Scientist: The target is Hcp, the type VI secretion system tube protein from Rhodospirillales.

Target sequence: MSMVILEIPEVRGECRVKTKQVDFTNMILCESLSQDMEVEMEVTTNARRTVHTPKVNNITLDRKWDIASPKLISLLLRAGVKGETWKIHCVKPLGDDEFQWVEFLTLELTNPLLAKHSLNVSEGDTTENLEINATKITWVYKQYDEKQTNQGGGGVSFDLLTGAVGGAS

Starting binder: GMAEILANAVRRALRAGSDAQLPLIANYAFYTAEQGNPGARRFLGKLSDDELRELRRALRRRDYEKIRELMRKALQ

This is the structural model for those sequences.
Amino acid sequence: MSMVILEIPEVRGECRVKTKQVDFTNMILCESLSQDMEVEMEVTTNARRTVHTPKVNNITLDRKWDIASPKLISLLLRAGVKGETWKIHCVKPLGDDEFQWVEFLTLELTNPLLAKHSLNVSEGDTTENLEINATKITWVYKQYDEKQTNQGGGGVSFDLLTGAVGGAS
Amino acid sequence: GMAEILANAVRRALRAGSDAQLPLIANYAFYTAEQGNPGARRFLGKLSDDELRELRRALRRRDYEKIRELMRKALQ
């Protein structure tokens, strides 16, 4: 059972998740994260192959309506890149202990843009879907042992402005 | 510099047919120009004041066809 937590400066949500390392209280609780990335390849008639720049699609988050939702709608309607960093934290229970959480994946979003907000109101349930893009996206993986000690990890980044691929730093 | 970075980013987005990347590039150009970046100001300067107003309106309305038109014009 994994959880997804969206961190936007100055936007309060209803998250109450904590790990040994980080307290995510008042961040924005989400139910899922997905993102697609692809490379379109073109094969020429002269057998020369051209590799196109990778296509990094928007990050998609699904969540229930809560105290953060009006501010998220406001961010969308203002239609602007934010000169800040947003983070998406993916956490999971460690081993068999359901009360011990570790963050195994972090997305760091440089100069993010909230690109889409979809609202769905149904009987007894109000949900929303968000799409987020950023000028640079950094994916950071962390590995933990049974004692919640960070055993290392790695990262990759993609700069959508330059097309450059880099590490986490 | 920034002018070339923005222009190349637009060219890549147009080649990929990615309507999602053009609003990001345009919004970032406005943001960095407002922060004083001369390259961003030169890139946006390829458009007239009326065209810049039109681009801002298109970004708010998610008019991807107009955004594409104006971003392509900024490459000239």

Colleague: All structures and outcomes here come from a prediction model, with nothing measured in an assay.

Scientist: The first mutant changes N to I at position 27, in the binder's second helix, where the asparagine rests against the target's V81. What happens?

Colleague: Predicted affinity is lower, so the starting binder remains the working design. The isoleucine reaches the target's G80, V81 and L113, but touching more residues brings no benefit. Perhaps a branched, nonpolar side chain fits this spot less comfortably than asparagine.

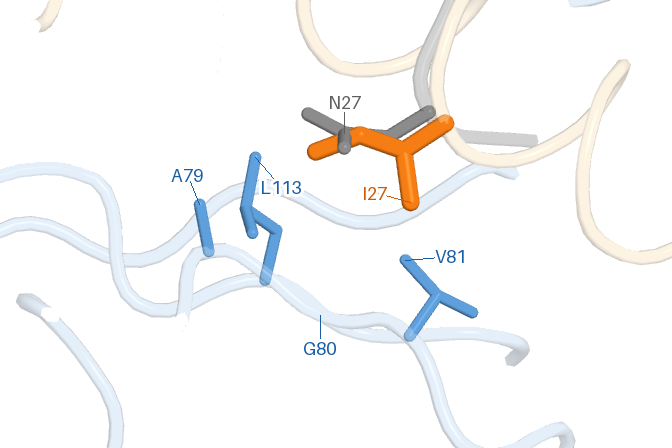
N to I at binder position 27 near target A79, G80, V81 and L113, with the old side chain gray, the new one orange and target residues blue. Dashes in these pictures mark polar contacts in a single prediction; the text counts only contacts that most of the models share.

Scientist: What about L to N at position 24? In the same helix, that leucine sits against the target's L113, N133, A134 and T135.

Colleague: The replacement is computed to be strongly unfavorable, and the model cannot place the binder with confidence. Asparagine probably puts a polar amide where the patch needs a nonpolar surface.

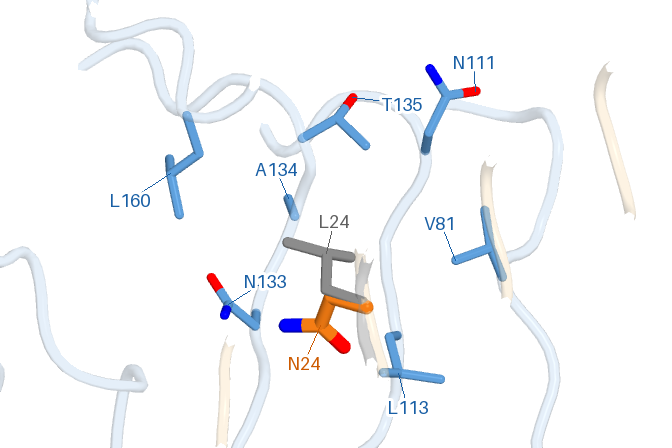
L to N at position 24, overlaid on the earlier pose, with target V81, N111, L113, N133, A134, T135 and L160.

Scientist: And I to V at position 67, in the fifth helix, where the isoleucine makes no lasting contact with the target?

Colleague: This mutant outperforms in silico and becomes the working design. Valine also stays clear of the target, while the binder's N27 shifts from target V81 to L113. The contacts don't explain the gain, though a smaller side chain might let the helices settle differently.

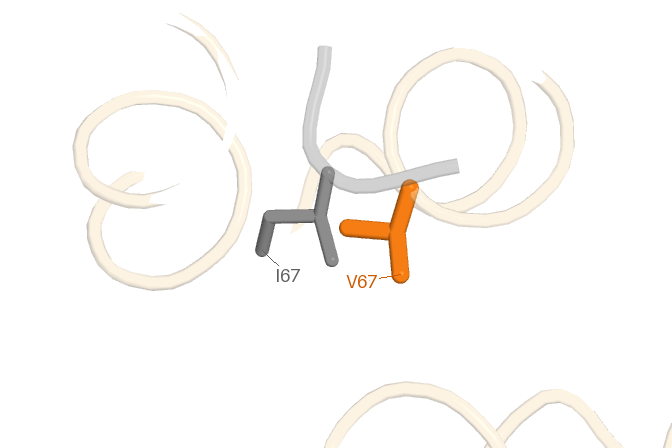
I to V at position 67, with no target residue near enough to draw.

Scientist: In the binder's first helix, R15 lies against the target's T53. How does R to G at position 15 fare?

Colleague: It is far less likely to bind, by the model, and no reliable pose emerges. Glycine removes the side chain and tends to loosen helices, so both the contact and the local structure may suffer.

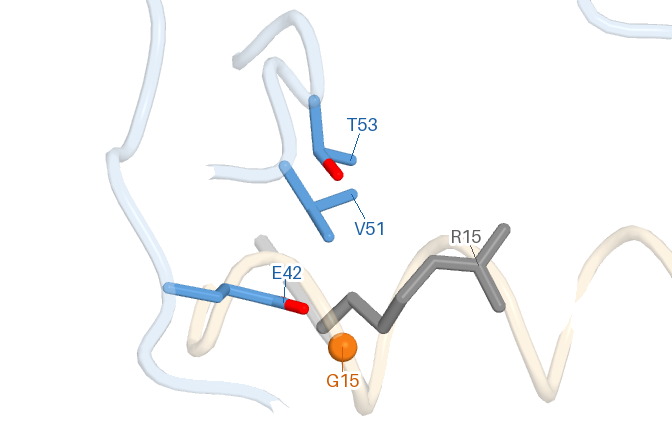
R to G at position 15, overlaid on the earlier pose, with target E42, V51 and T53.

Scientist: Take Y to E at position 31, in the second helix. The tyrosine covers the target's G83.

Colleague: Predicted affinity is much lower, and the binder's placement becomes uncertain. A glycine leaves backbone exposed for a flat ring to lie on. Glutamate likely loses that fit and adds a charge that is costly to shield from water.

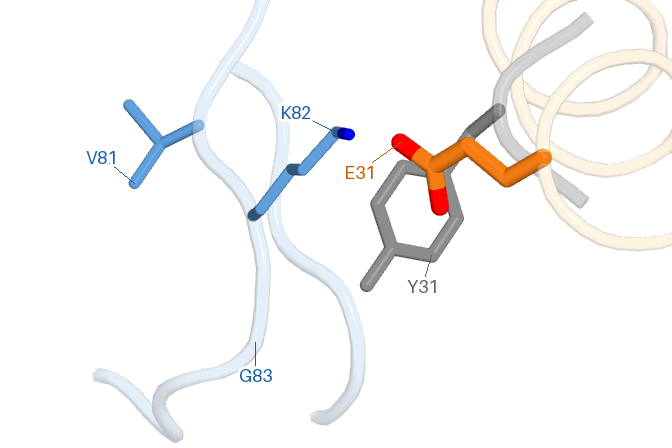
Y to E at position 31, with target V81, K82 and G83.

Scientist: What does R to K at position 12 do? From the first helix, this arginine hydrogen-bonds to the backbone of target L161 and T162 and leans on T162 and G163.

Colleague: It is predicted to be very harmful, leaving no trustworthy pose. Lysine keeps the positive charge, so charge alone seems insufficient. Arginine's broad guanidinium group can bridge neighboring backbone carbonyls in a way that lysine's amine probably cannot.

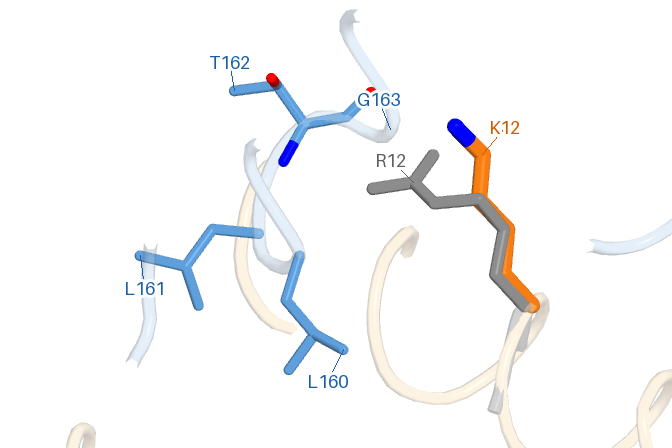
R to K at position 12, overlaid on the earlier pose, with target L160, L161, T162 and G163.

Scientist: Suppose we change R to S at position 15, the arginine that meets target T53.

Colleague: That mutant underperforms in silico, though less severely than the glycine one. Serine only grazes the target's H52, and the binder's R12 loses its hydrogen bond to the backbone of target T162. Serine may be too short to brace this part of the interface.

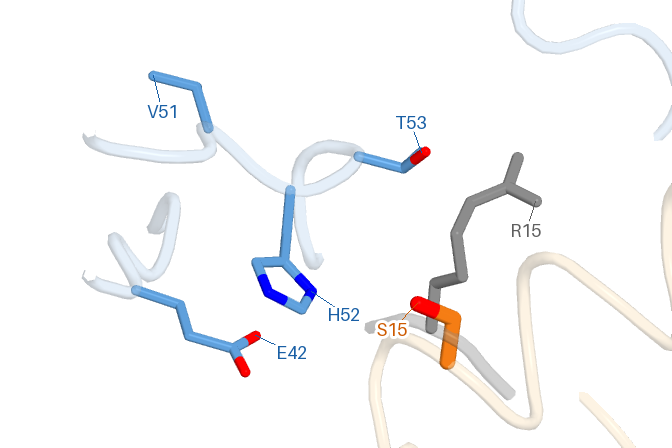
R to S at position 15, with target E42, V51, H52 and T53.

Scientist: The binder's Y28, in the second helix, touches target V81, N111, T135 and L161. What comes of Y to Q at position 28?

Colleague: The model makes it much less likely to bind and finds no convincing pose. Glutamine can form hydrogen bonds, but it presumably lacks the broad surface needed to span these polar and nonpolar neighbors.

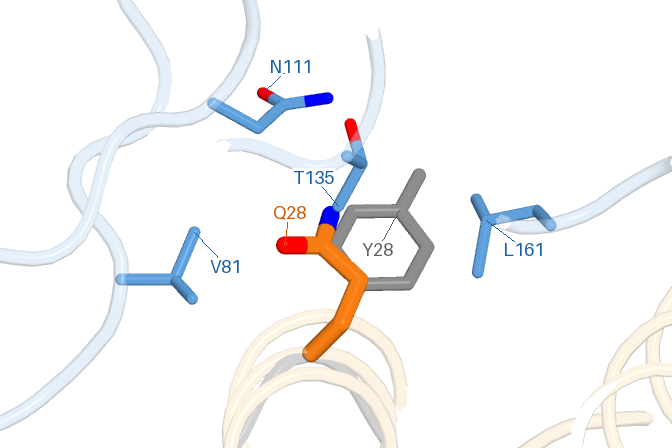
Y to Q at position 28, overlaid on the earlier pose, with target V81, N111, T135 and L161.

Scientist: How about R to Y at position 15, putting a ring where the arginine contacts target T53?

Colleague: This is computed to be unfavorable. Tyrosine finds no stable contact, and the binder's N27 loses touch with target L113. Bulk evidently isn't enough. Since glycine, serine and tyrosine all trail arginine, its flexible reach or its charge may be what counts.

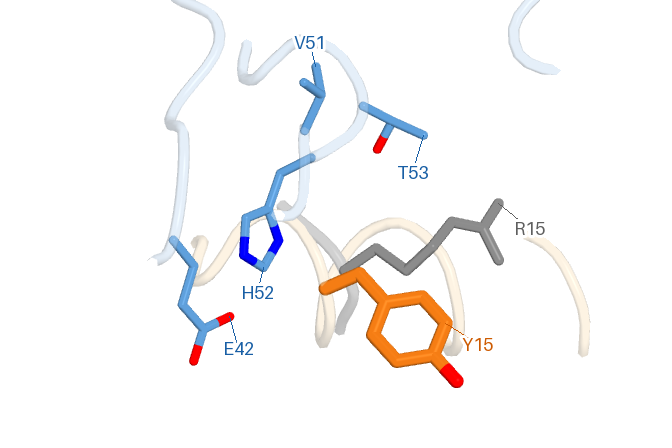
R to Y at position 15, with target E42, V51, H52 and T53.

Scientist: And Y to M at position 28, replacing the ring that lies against target V81, N111, T135 and L161?

Colleague: It underperforms badly in silico, with no dependable placement of the binder. Methionine is nonpolar where glutamine is polar, yet neither substitutes for tyrosine. That points to the ring's shape, or possibly its hydroxyl.

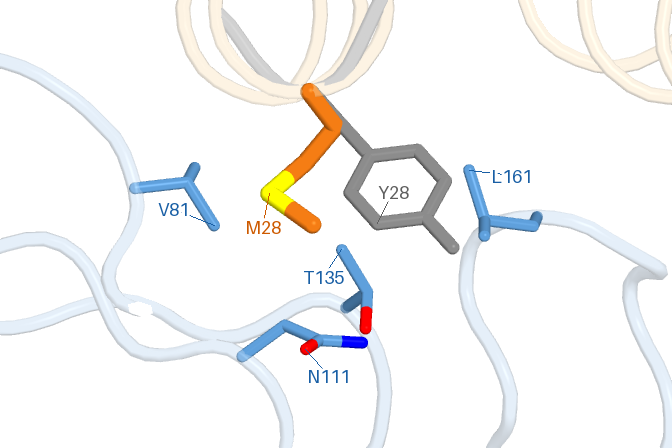
Y to M at position 28, overlaid on the earlier pose, with target V81, N111, T135 and L161.

Scientist: In the first helix, the binder's I5 touches the target's L161. What is the effect of I to Y at position 5?

Colleague: Predicted affinity is far lower, and the model no longer settles on a pose. The binder's A9 and Y28 also gather around that target leucine, so a larger ring may crowd a close fit.

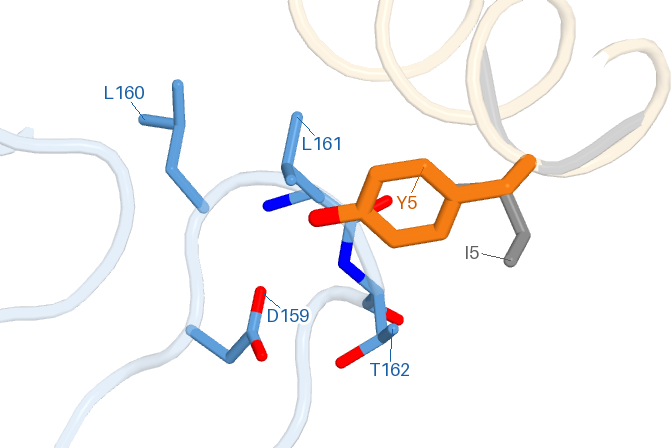
I to Y at position 5, overlaid on the earlier pose, with target D159, L160, L161 and T162.

Scientist: Consider L to M at position 24. In the working design, the leucine contacts target L113, N133, A134, T135 and L160.

Colleague: The replacement is predicted to be helpful, and it joins V67 in the working design. Methionine keeps those contacts except T135. Meanwhile the binder's A20 meets target N57, its Q21 hydrogen-bonds to the backbone of target P54, and its Y31 reaches target V81. Unlike asparagine, methionine keeps the site nonpolar, and its flexibility may let the helix seat better.

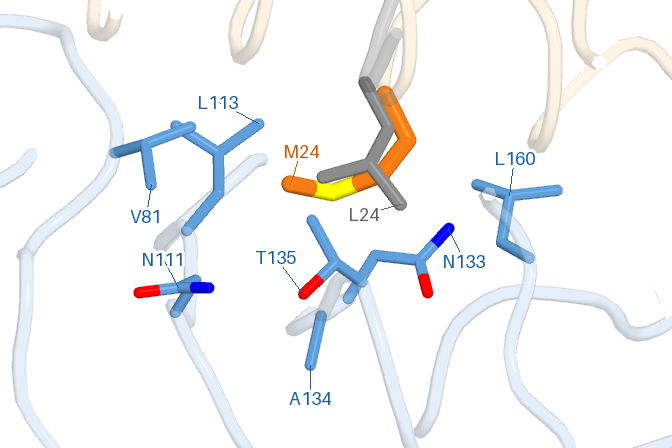
L to M at position 24, with target V81, N111, L113, N133, A134, T135 and L160.

Scientist: What about A to D at position 20? This second-helix alanine touches target N57, and its backbone hydrogen-bonds to target N133.

Colleague: The change is computed to be highly unfavorable. Aspartate holds no consistent contact, the binder's Q21 loses its bond to target P54, and its I25 comes away from target L160. A larger, charged side chain probably prevents the close approach that the backbone bond needs.

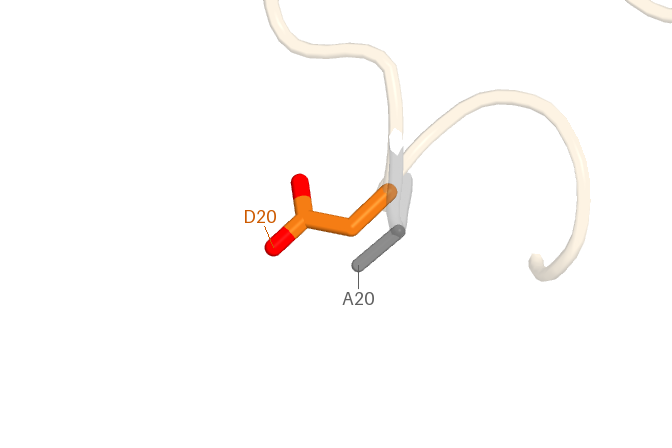
A to D at position 20, with the earlier binder overlaid on the new pose and no target residue near enough to draw.

Scientist: How does Y to I at position 28 compare, given the tyrosine's contacts with target V81, N111, T135 and L161?

Colleague: By the model, this mutant is far less likely to bind, and its pose is unresolved. Isoleucine is short and branched, and it likely shares the shortcoming of glutamine and methionine: none offers a broad ring with a polar tip.

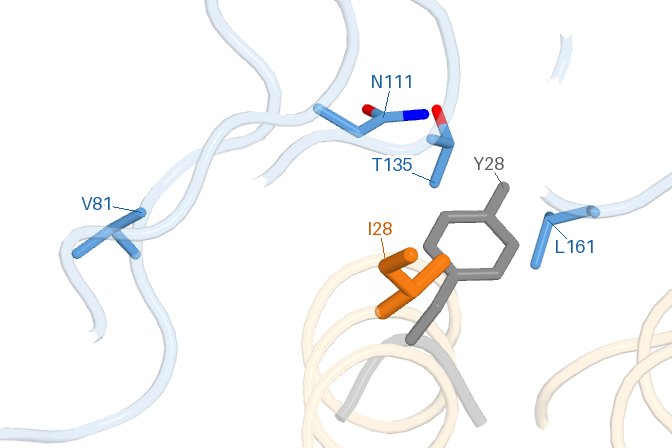
Y to I at position 28, with target V81, N111, T135 and L161.

Scientist: And P to S at position 23, a second-helix proline with no persistent target contact?

Colleague: Predicted affinity is higher, so the working design takes the serine. It makes no regular contact either, but other residues adjust. The binder's Q21 moves its hydrogen bond from the backbone of target P54 to that of V56, and M24 gains the contact with target V81 that Y28 gives up. A close approach of like charges, binder R62 and target K116, also eases. Removing proline may relax the helix, although the contacts don't establish the cause.

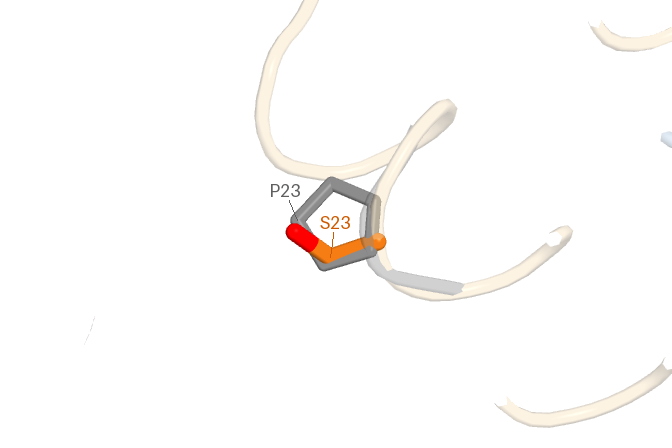
P to S at position 23, with no target residue near enough to draw.

Scientist: Which design comes out best overall?

Colleague: The one combining I to V at position 67, L to M at position 24 and P to S at position 23. Its predicted affinity is much higher than the starting binder's, and its modelled interface is confident.

Final binder: GMAEILANAVRRALRAGSDAQLSMIANYAFYTAEQGNPGARRFLGKLSDDELRELRRALRRRDYEKVRELMRKALQ

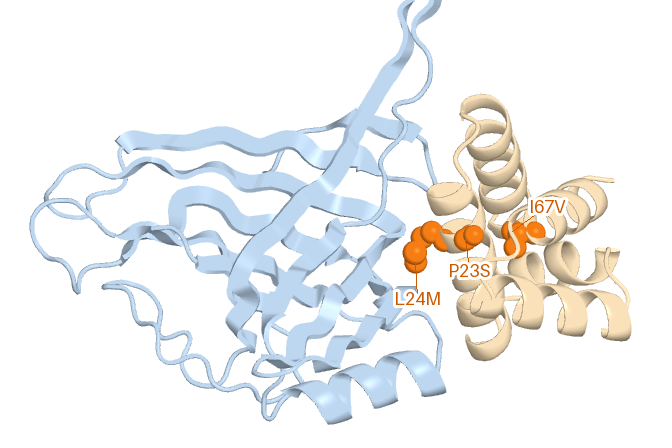
The final complex, with the target pale blue, the binder pale orange and side chains that differ from the start as orange spheres.

Scientist: So what does this target want from a binder?

Colleague: The predictions favor a flexible, nonpolar methionine at binder position 24, against target V81, L113, N133, A134 and L160. They favor tyrosine at 28, across target N111, T135 and L161, and at 31, over V81 and G83. Target L161 suits a compact isoleucine at binder position 5, with arginine at 12 bonding to its backbone. A small alanine at 20 allows a backbone bond to target N133. Asparagine is preferred to isoleucine at 27, and arginine is the best residue tried at 15, though it is not among the final contacts.

The binder's Q21 bond to target V56 and its R62 salt bridge to target E131 add modelled support, but neither binder position is tested directly. Away from the contacts, the model prefers serine at 23 and valine at 67. It disfavors acidic residues at 20 and 31, a polar amide at 24, a bulky ring at 5, lysine at 12, glycine at 15 and losing the ring at 28.